# Side-chain substitutions in a minibinder against a DUF1822 family protein

Target sequence: MINKTELQPVIVTLDAETHQQAASVAGEQSNPEIGKQIYLNILAVKAVNNLLKWLDFSTDLQQVKSLNPILSGVLNATDLVVENKRLFCIPILPGKTEFSVPPDIPENIIGFVAVQFEQVLDKAKVLGYFPVTNVDNLPETIGLAQLQPLDNLFAVLEELKLQNEVEALEINALELLKQGMNELAEKFGWLLLNKQTNLAFDKELSTEELEITTDNFLSKQLKIAGQYFVLRLINQVKDGEIIWRFELQNLAVGGLIPAGFKLRLLTEYGENFEKNEAVSTHAVEKLYVDVILEPGEGLIWEIEPIPDDFSREILRF

Starting binder sequence: PSKEEREAEALFEFFAAIFEQTLYEAPLGDLDKVLRHFANVMRAFDLSEGYVQRAVAIYERVKAER

The target was a DUF1822 family protein from an unclassified Okeania, or possibly one domain of it. The site comprised a helical surface, running from target A16 to L40, and a neighbouring loop, Q119 to D122. The 66-residue binder met it with the first two of its three helices. Binder helix 1 lay against target H19, Q20 and the loop, while helix 2 crossed from target S24 and E28 towards K36, Y39 and L40.

All structures and outcomes described here were computed, and none was measured experimentally. Each variant was built from, and compared with, the incumbent, meaning the best design up to that point. Substitutions always refer to the binder.

## L11→A + F15→M + A44→E

In this model, L11→A + F15→M + A44→E appeared to leave the binder far worse at binding the target, and the variant could not be placed reliably. Binder L11 had grazed target Q119 and V120, F15 had rested against target Y39 and L121, and A44 had sat against target P32 and K36. Shrinking the leucine, removing an aromatic ring or forcing a charge into a close contact could each have contributed. The starting design remained the incumbent.

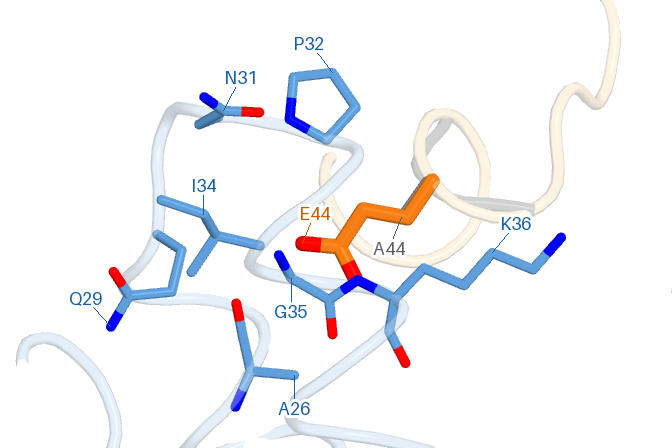
A44→E, overlaid on the incumbent's pose near target P32, G35 and K36, with the old side chain gray, the new one orange and target residues blue. In every panel, a dashed line is a polar contact in that particular model; a bond that most other predictions lack is treated as absent in the text.

## F45→Y

According to the prediction, the F45→Y variant bound far worse than the incumbent, with no dependable pose, and it was discarded. Binder F45, on helix 2, had nestled among target K36, Y39, L40 and L121. Tyrosine adds only a hydroxyl, which suggests that this largely nonpolar pocket lacked either room or a hydrogen-bonding partner for it.

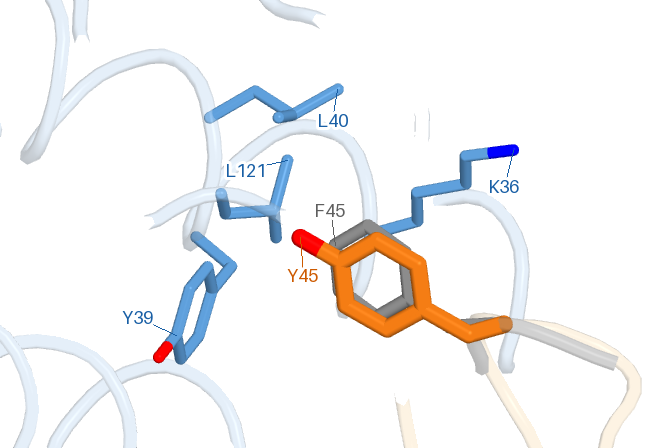
F45→Y, overlaid on the incumbent's pose among target K36, Y39, L40 and L121.

## F14→I + H37→D + F38→I

For F14→I + H37→D + F38→I, the model expected binding to fall sharply and gave no trustworthy arrangement of the complex. Binder F14 had spanned target H19, V120, L121 and D122, F38 had covered target A23, and H37 had hydrogen-bonded to target E28. The isoleucines offered less reach than the rings, and the aspartate may have been repelled by E28, but these effects could not be separated. None of the three was kept.

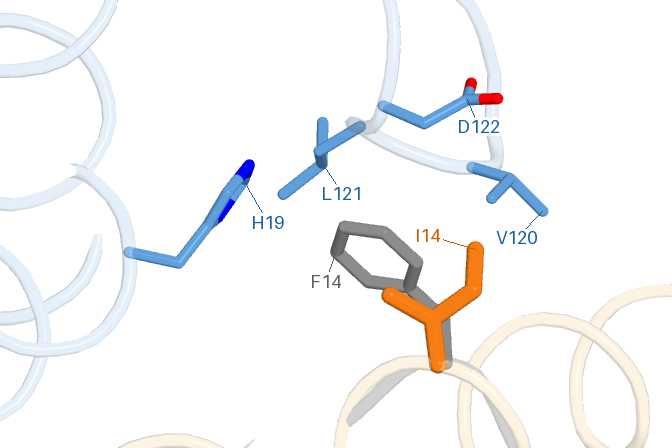
F14→I, overlaid on the incumbent's pose beside target H19, V120, L121 and D122.

## F45→H

F45→H made predicted binding much weaker and left the binder's position uncertain, so phenylalanine stayed. Histidine preserved a flat ring, but a smaller one with polar nitrogens. Like the tyrosine result, this suggested that aromaticity alone did not satisfy the pocket around target Y39, L40 and L121.

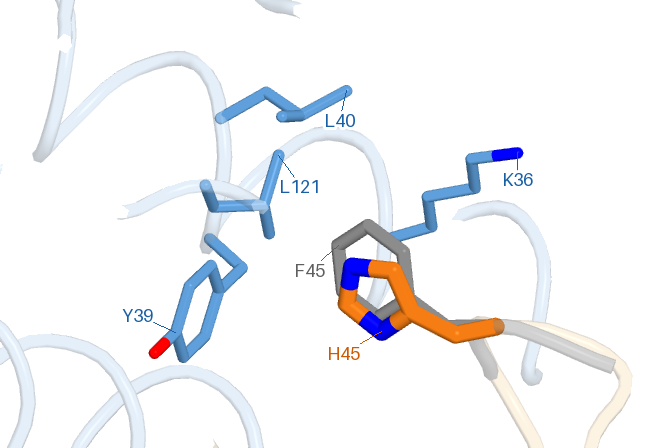
F45→H, overlaid on the incumbent's pose among target K36, Y39, L40 and L121.

## H37→Q

In this model, H37→Q appeared to improve binding, and the variant became the incumbent. On binder helix 2, histidine had lain against target S24, G27 and E28 and hydrogen-bonded to E28. Glutamine retained that bond and the contacts with S24 and G27, while adding a hydrogen bond to the S24 backbone. Its flexible amide probably suited this polar patch because it could reach both partners.

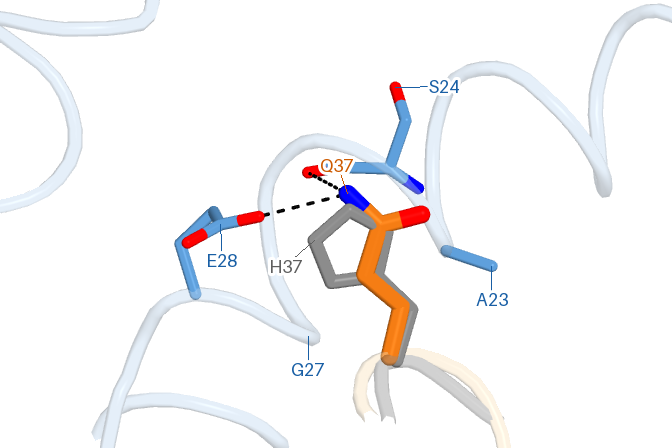
H37→Q beside target A23, S24, G27 and E28.

## F14→Y + F15→W + F45→W

The F14→Y + F15→W + F45→W variant was predicted to bind far worse than the incumbent, and no convincing complex emerged. All three binder phenylalanines had touched target L121, with F15 and F45 also sharing target Y39. Enlarging them together may have overcrowded this cluster or buried unpaired polar groups, although no single substitution could be blamed. The variant was set aside.

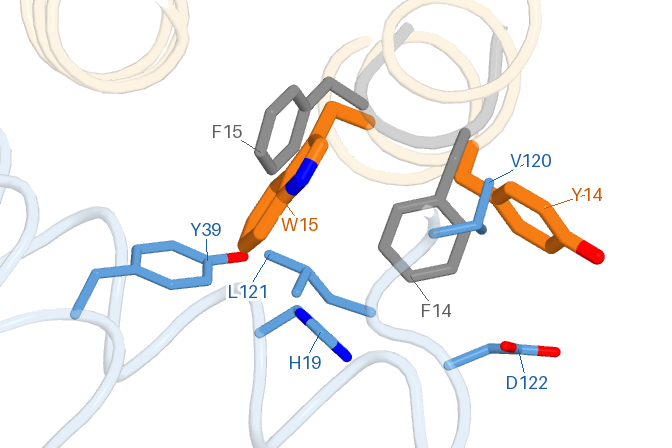
F14→Y + F15→W, overlaid on the incumbent's pose near target H19, Y39, V120, L121 and D122.

## A10→V + I18→V + F45→Q

For A10→V + I18→V + F45→Q, the model expected a steep fall in binding and could not settle on a pose, so the incumbent stood. Binder A10 had only brushed target V120, whereas I18 had leaned on target H19. A polar amide in the F45 pocket was a plausible cause, given the earlier results there, but either valine might also have contributed.

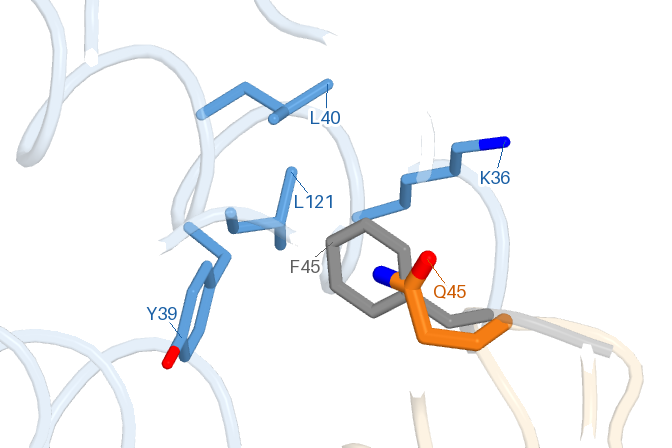
F45→Q, overlaid on the incumbent's pose among target K36, Y39, L40 and L121.

## F14→M + Q21→F + N40→Q

F14→M + Q21→F + N40→Q made computed binding much weaker, and the variant was dropped. Binder M14 reached the same four target residues as the phenylalanine, and F21 turned a marginal contact with target A16 into a firmer one. However, binder Q40 touched target G27 without the backbone hydrogen bond that asparagine had made, and binder Q37 lost its bond to the target S24 backbone. Those losses may have mattered, though the decline could not be assigned to one substitution.

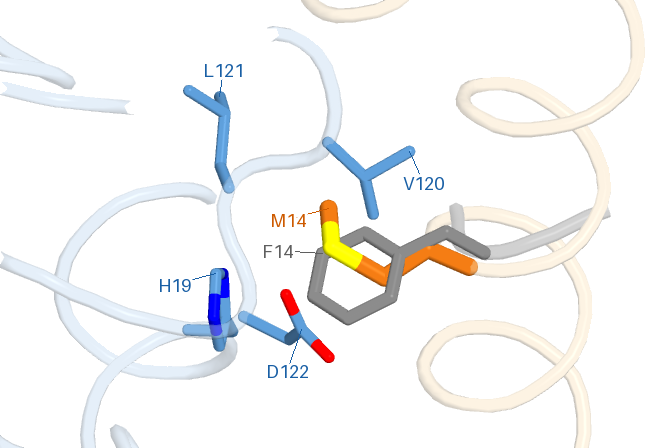
F14→M beside target H19, V120, L121 and D122.

## E7→D

In this model, E7→D appeared to leave the binder better at binding the target, and it was carried forward. Both acids, early in binder helix 1, contacted target Q119. The difference lay one turn along, where binder L11 now rested against target L121. The shorter side chain may have let the helix settle against the loop, although this explanation was indirect.

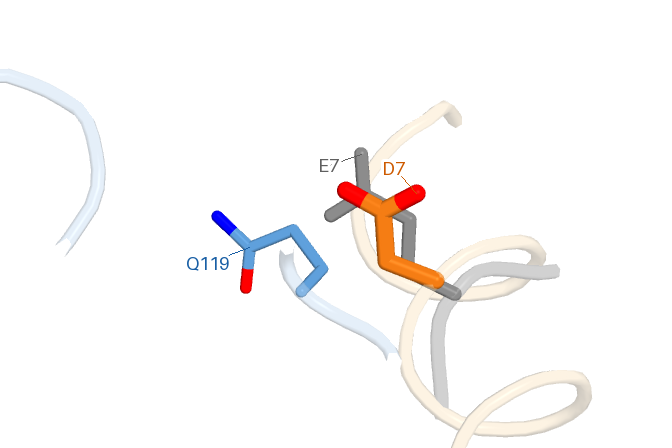
E7→D beside target Q119.

## K33→R

According to the prediction, the K33→R variant bound worse than the incumbent, and lysine was retained. Either residue, on binder helix 2, made only glancing contact with target E28, which already formed a salt bridge with binder R36. The contacts did not explain the decline.

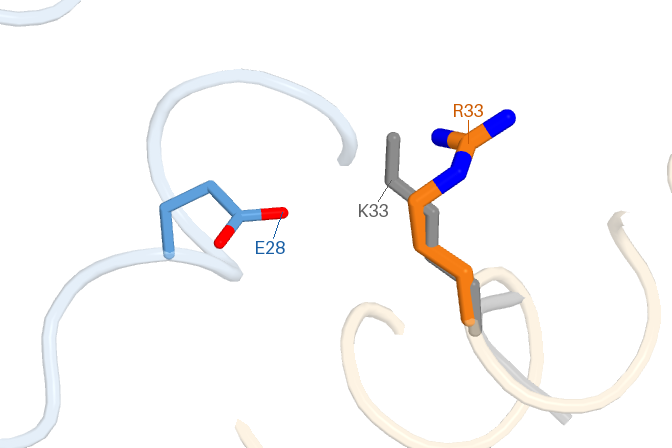
K33→R near target E28.

## F45→M

For F45→M, the model expected binding to fall substantially, and the substitution was not adopted. Methionine still met target K36, Y39 and L121 but no longer reached target L40, and binder L11 and F15 both lost contact with L121. Hydrophobicity alone therefore seemed insufficient. The rigid phenyl ring apparently filled the pocket and helped to seat the neighbouring side chains.

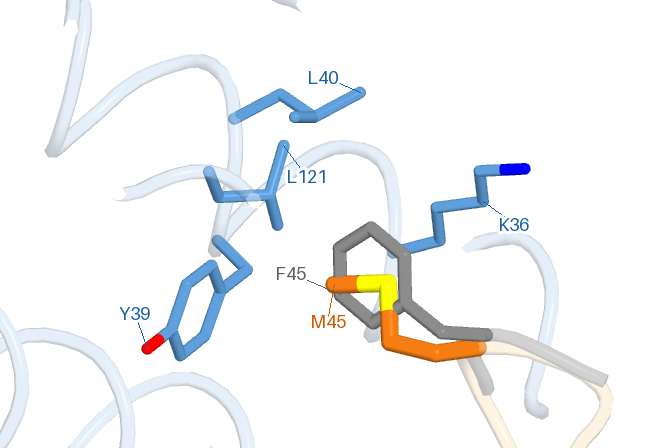
F45→M among target K36, Y39, L40 and L121.

## F14→M

F14→M, on its own, made predicted binding weaker, so the incumbent was unchanged. Methionine kept target H19, L121 and D122 but lost V120, while binder F15 came away from target L121. A broad ring probably covered this loop better than a flexible chain. The decline was smaller than in the earlier triple variant containing M14, suggesting that the other substitutions had added to that loss, although the incumbents differed.

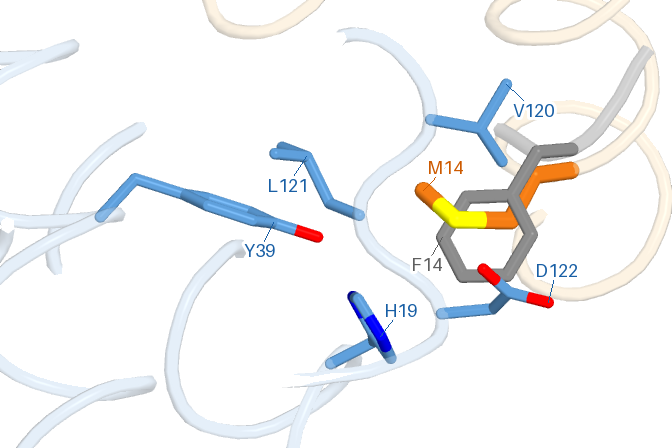
F14→M near target H19, Y39, V120, L121 and D122.

## Q21→I + A55→L + E60→K

In this model, Q21→I + A55→L + E60→K appeared to strengthen binding, and all three entered the incumbent. Binder Q21 had skimmed target A16 and Q20, whereas I21 skimmed only Q20. Positions 55 and 60, on binder helix 3, had no persistent target contact before or after. The contacts offered no explanation; an effect on the binder's own fold or charge was possible, but no substitution could be credited individually.

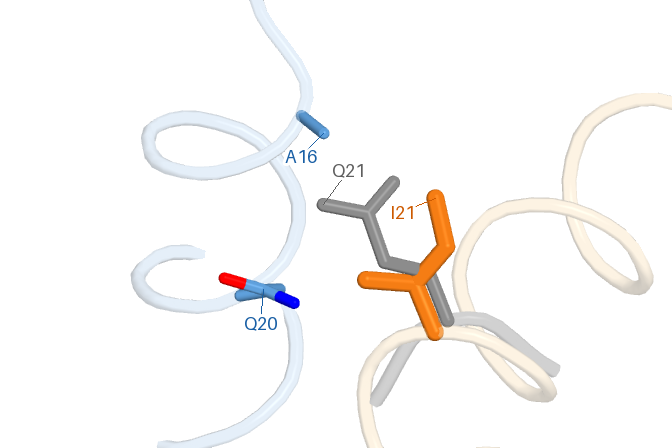
Q21→I near target A16 and Q20.

## D7→E

The D7→E variant was predicted to bind about as well as the incumbent, so aspartate stayed. Contact with target Q119 persisted with either acid. Because this reversal carried no evident cost, the earlier benefit of E7→D may have depended on the surrounding sequence, and it did not establish a general preference for the shorter side chain.

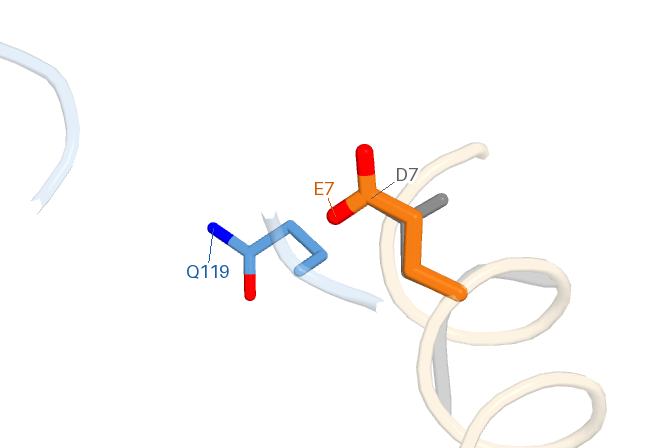
D7→E beside target Q119.

## I21→V

For I21→V, the model expected binding to hold, and isoleucine was left in place. Both side chains barely reached target Q20, so the methyl group removed from this edge of binder helix 1 probably contributed little to the interface.

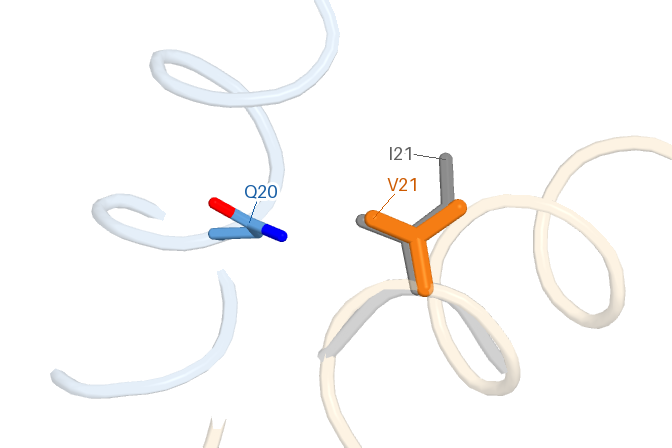
I21→V near target Q20.

## I21→L

I21→L made no appreciable difference to computed binding and did not displace the incumbent. Leucine added a faint contact with target A16 to that with Q20. Together with the valine result, this suggested a peripheral position that was indifferent to the branching of an aliphatic side chain.

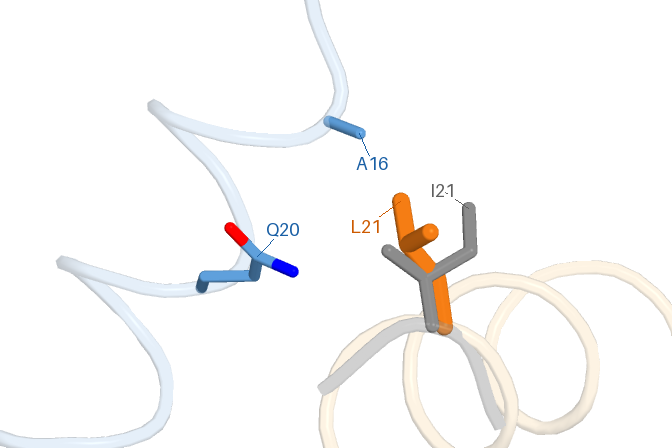
I21→L near target A16 and Q20.

## P1→M + T22→S + A44→S

In this model, P1→M + T22→S + A44→S appeared to weaken binding, and the variant was not retained. Binder residue 1 had no lasting target contact in either form, and S22 preserved the threonine's hydrogen bond to target Q20. Binder S44 kept the alanine's contacts with target P32 and K36, added G35, and hydrogen-bonded to the P32 backbone. These gains did not account for the outcome, and they showed that an extra hydrogen bond need not mean a better prediction overall.

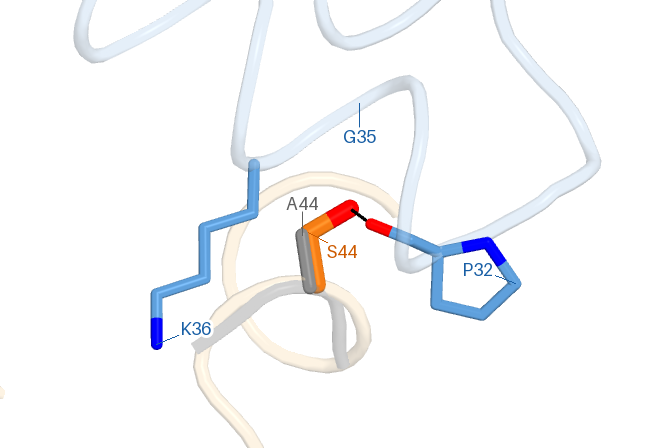
A44→S beside target P32, G35 and K36.

## The final design and the requirements of the site

The best design carried E7→D + Q21→I + H37→Q + A55→L + E60→K. It was predicted to bind far better than the starting design, with a confidently modelled interface.

Final binder sequence: PSKEERDAEALFEFFAAIFEITLYEAPLGDLDKVLRQFANVMRAFDLSEGYVQRLVAIYKRVKAER

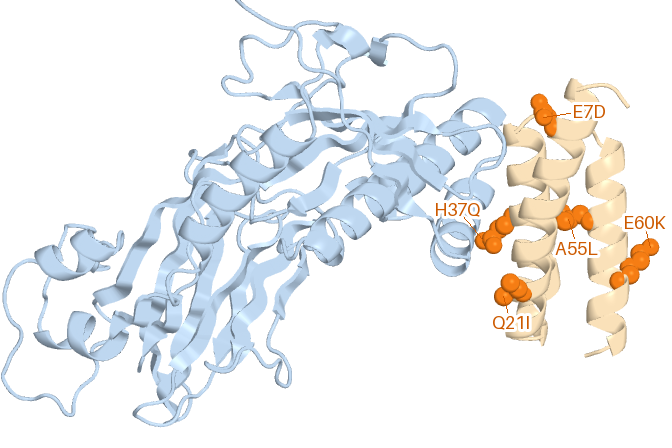
The final complex, with the target pale blue, the binder pale orange and side chains that differ from the start shown as orange spheres.

The predictions favoured a nonpolar core around target Y39 and L121, formed by binder F14, F15 and F45 and flanked by L11 and V41. The evidence was strongest for phenylalanine at position 45, where tyrosine, histidine and methionine each sharply reduced predicted binding. Phenylalanine also outperformed methionine at position 14. Binder F15, I18, F38 and the small A44 held their contacts in the final design, but were replaced only in combinations, so their individual requirements remained uncertain.

Beside this core, the predictions favoured glutamine at binder position 37, bridging the target S24 backbone and E28. The final model also retained binder N40 bonded to the target G27 backbone, R36 paired with target E28, and T22 and E25 bonded to target Q20. The periphery was more permissive, accepting either acid at binder position 7 and isoleucine, valine or leucine at 21, although lysine was preferred to arginine at 33. Above all, the predictions argued against making the core rings more polar or exchanging them for flexible chains and, less conclusively, against enlarging them together or giving up hydrogen bonds to the target backbone.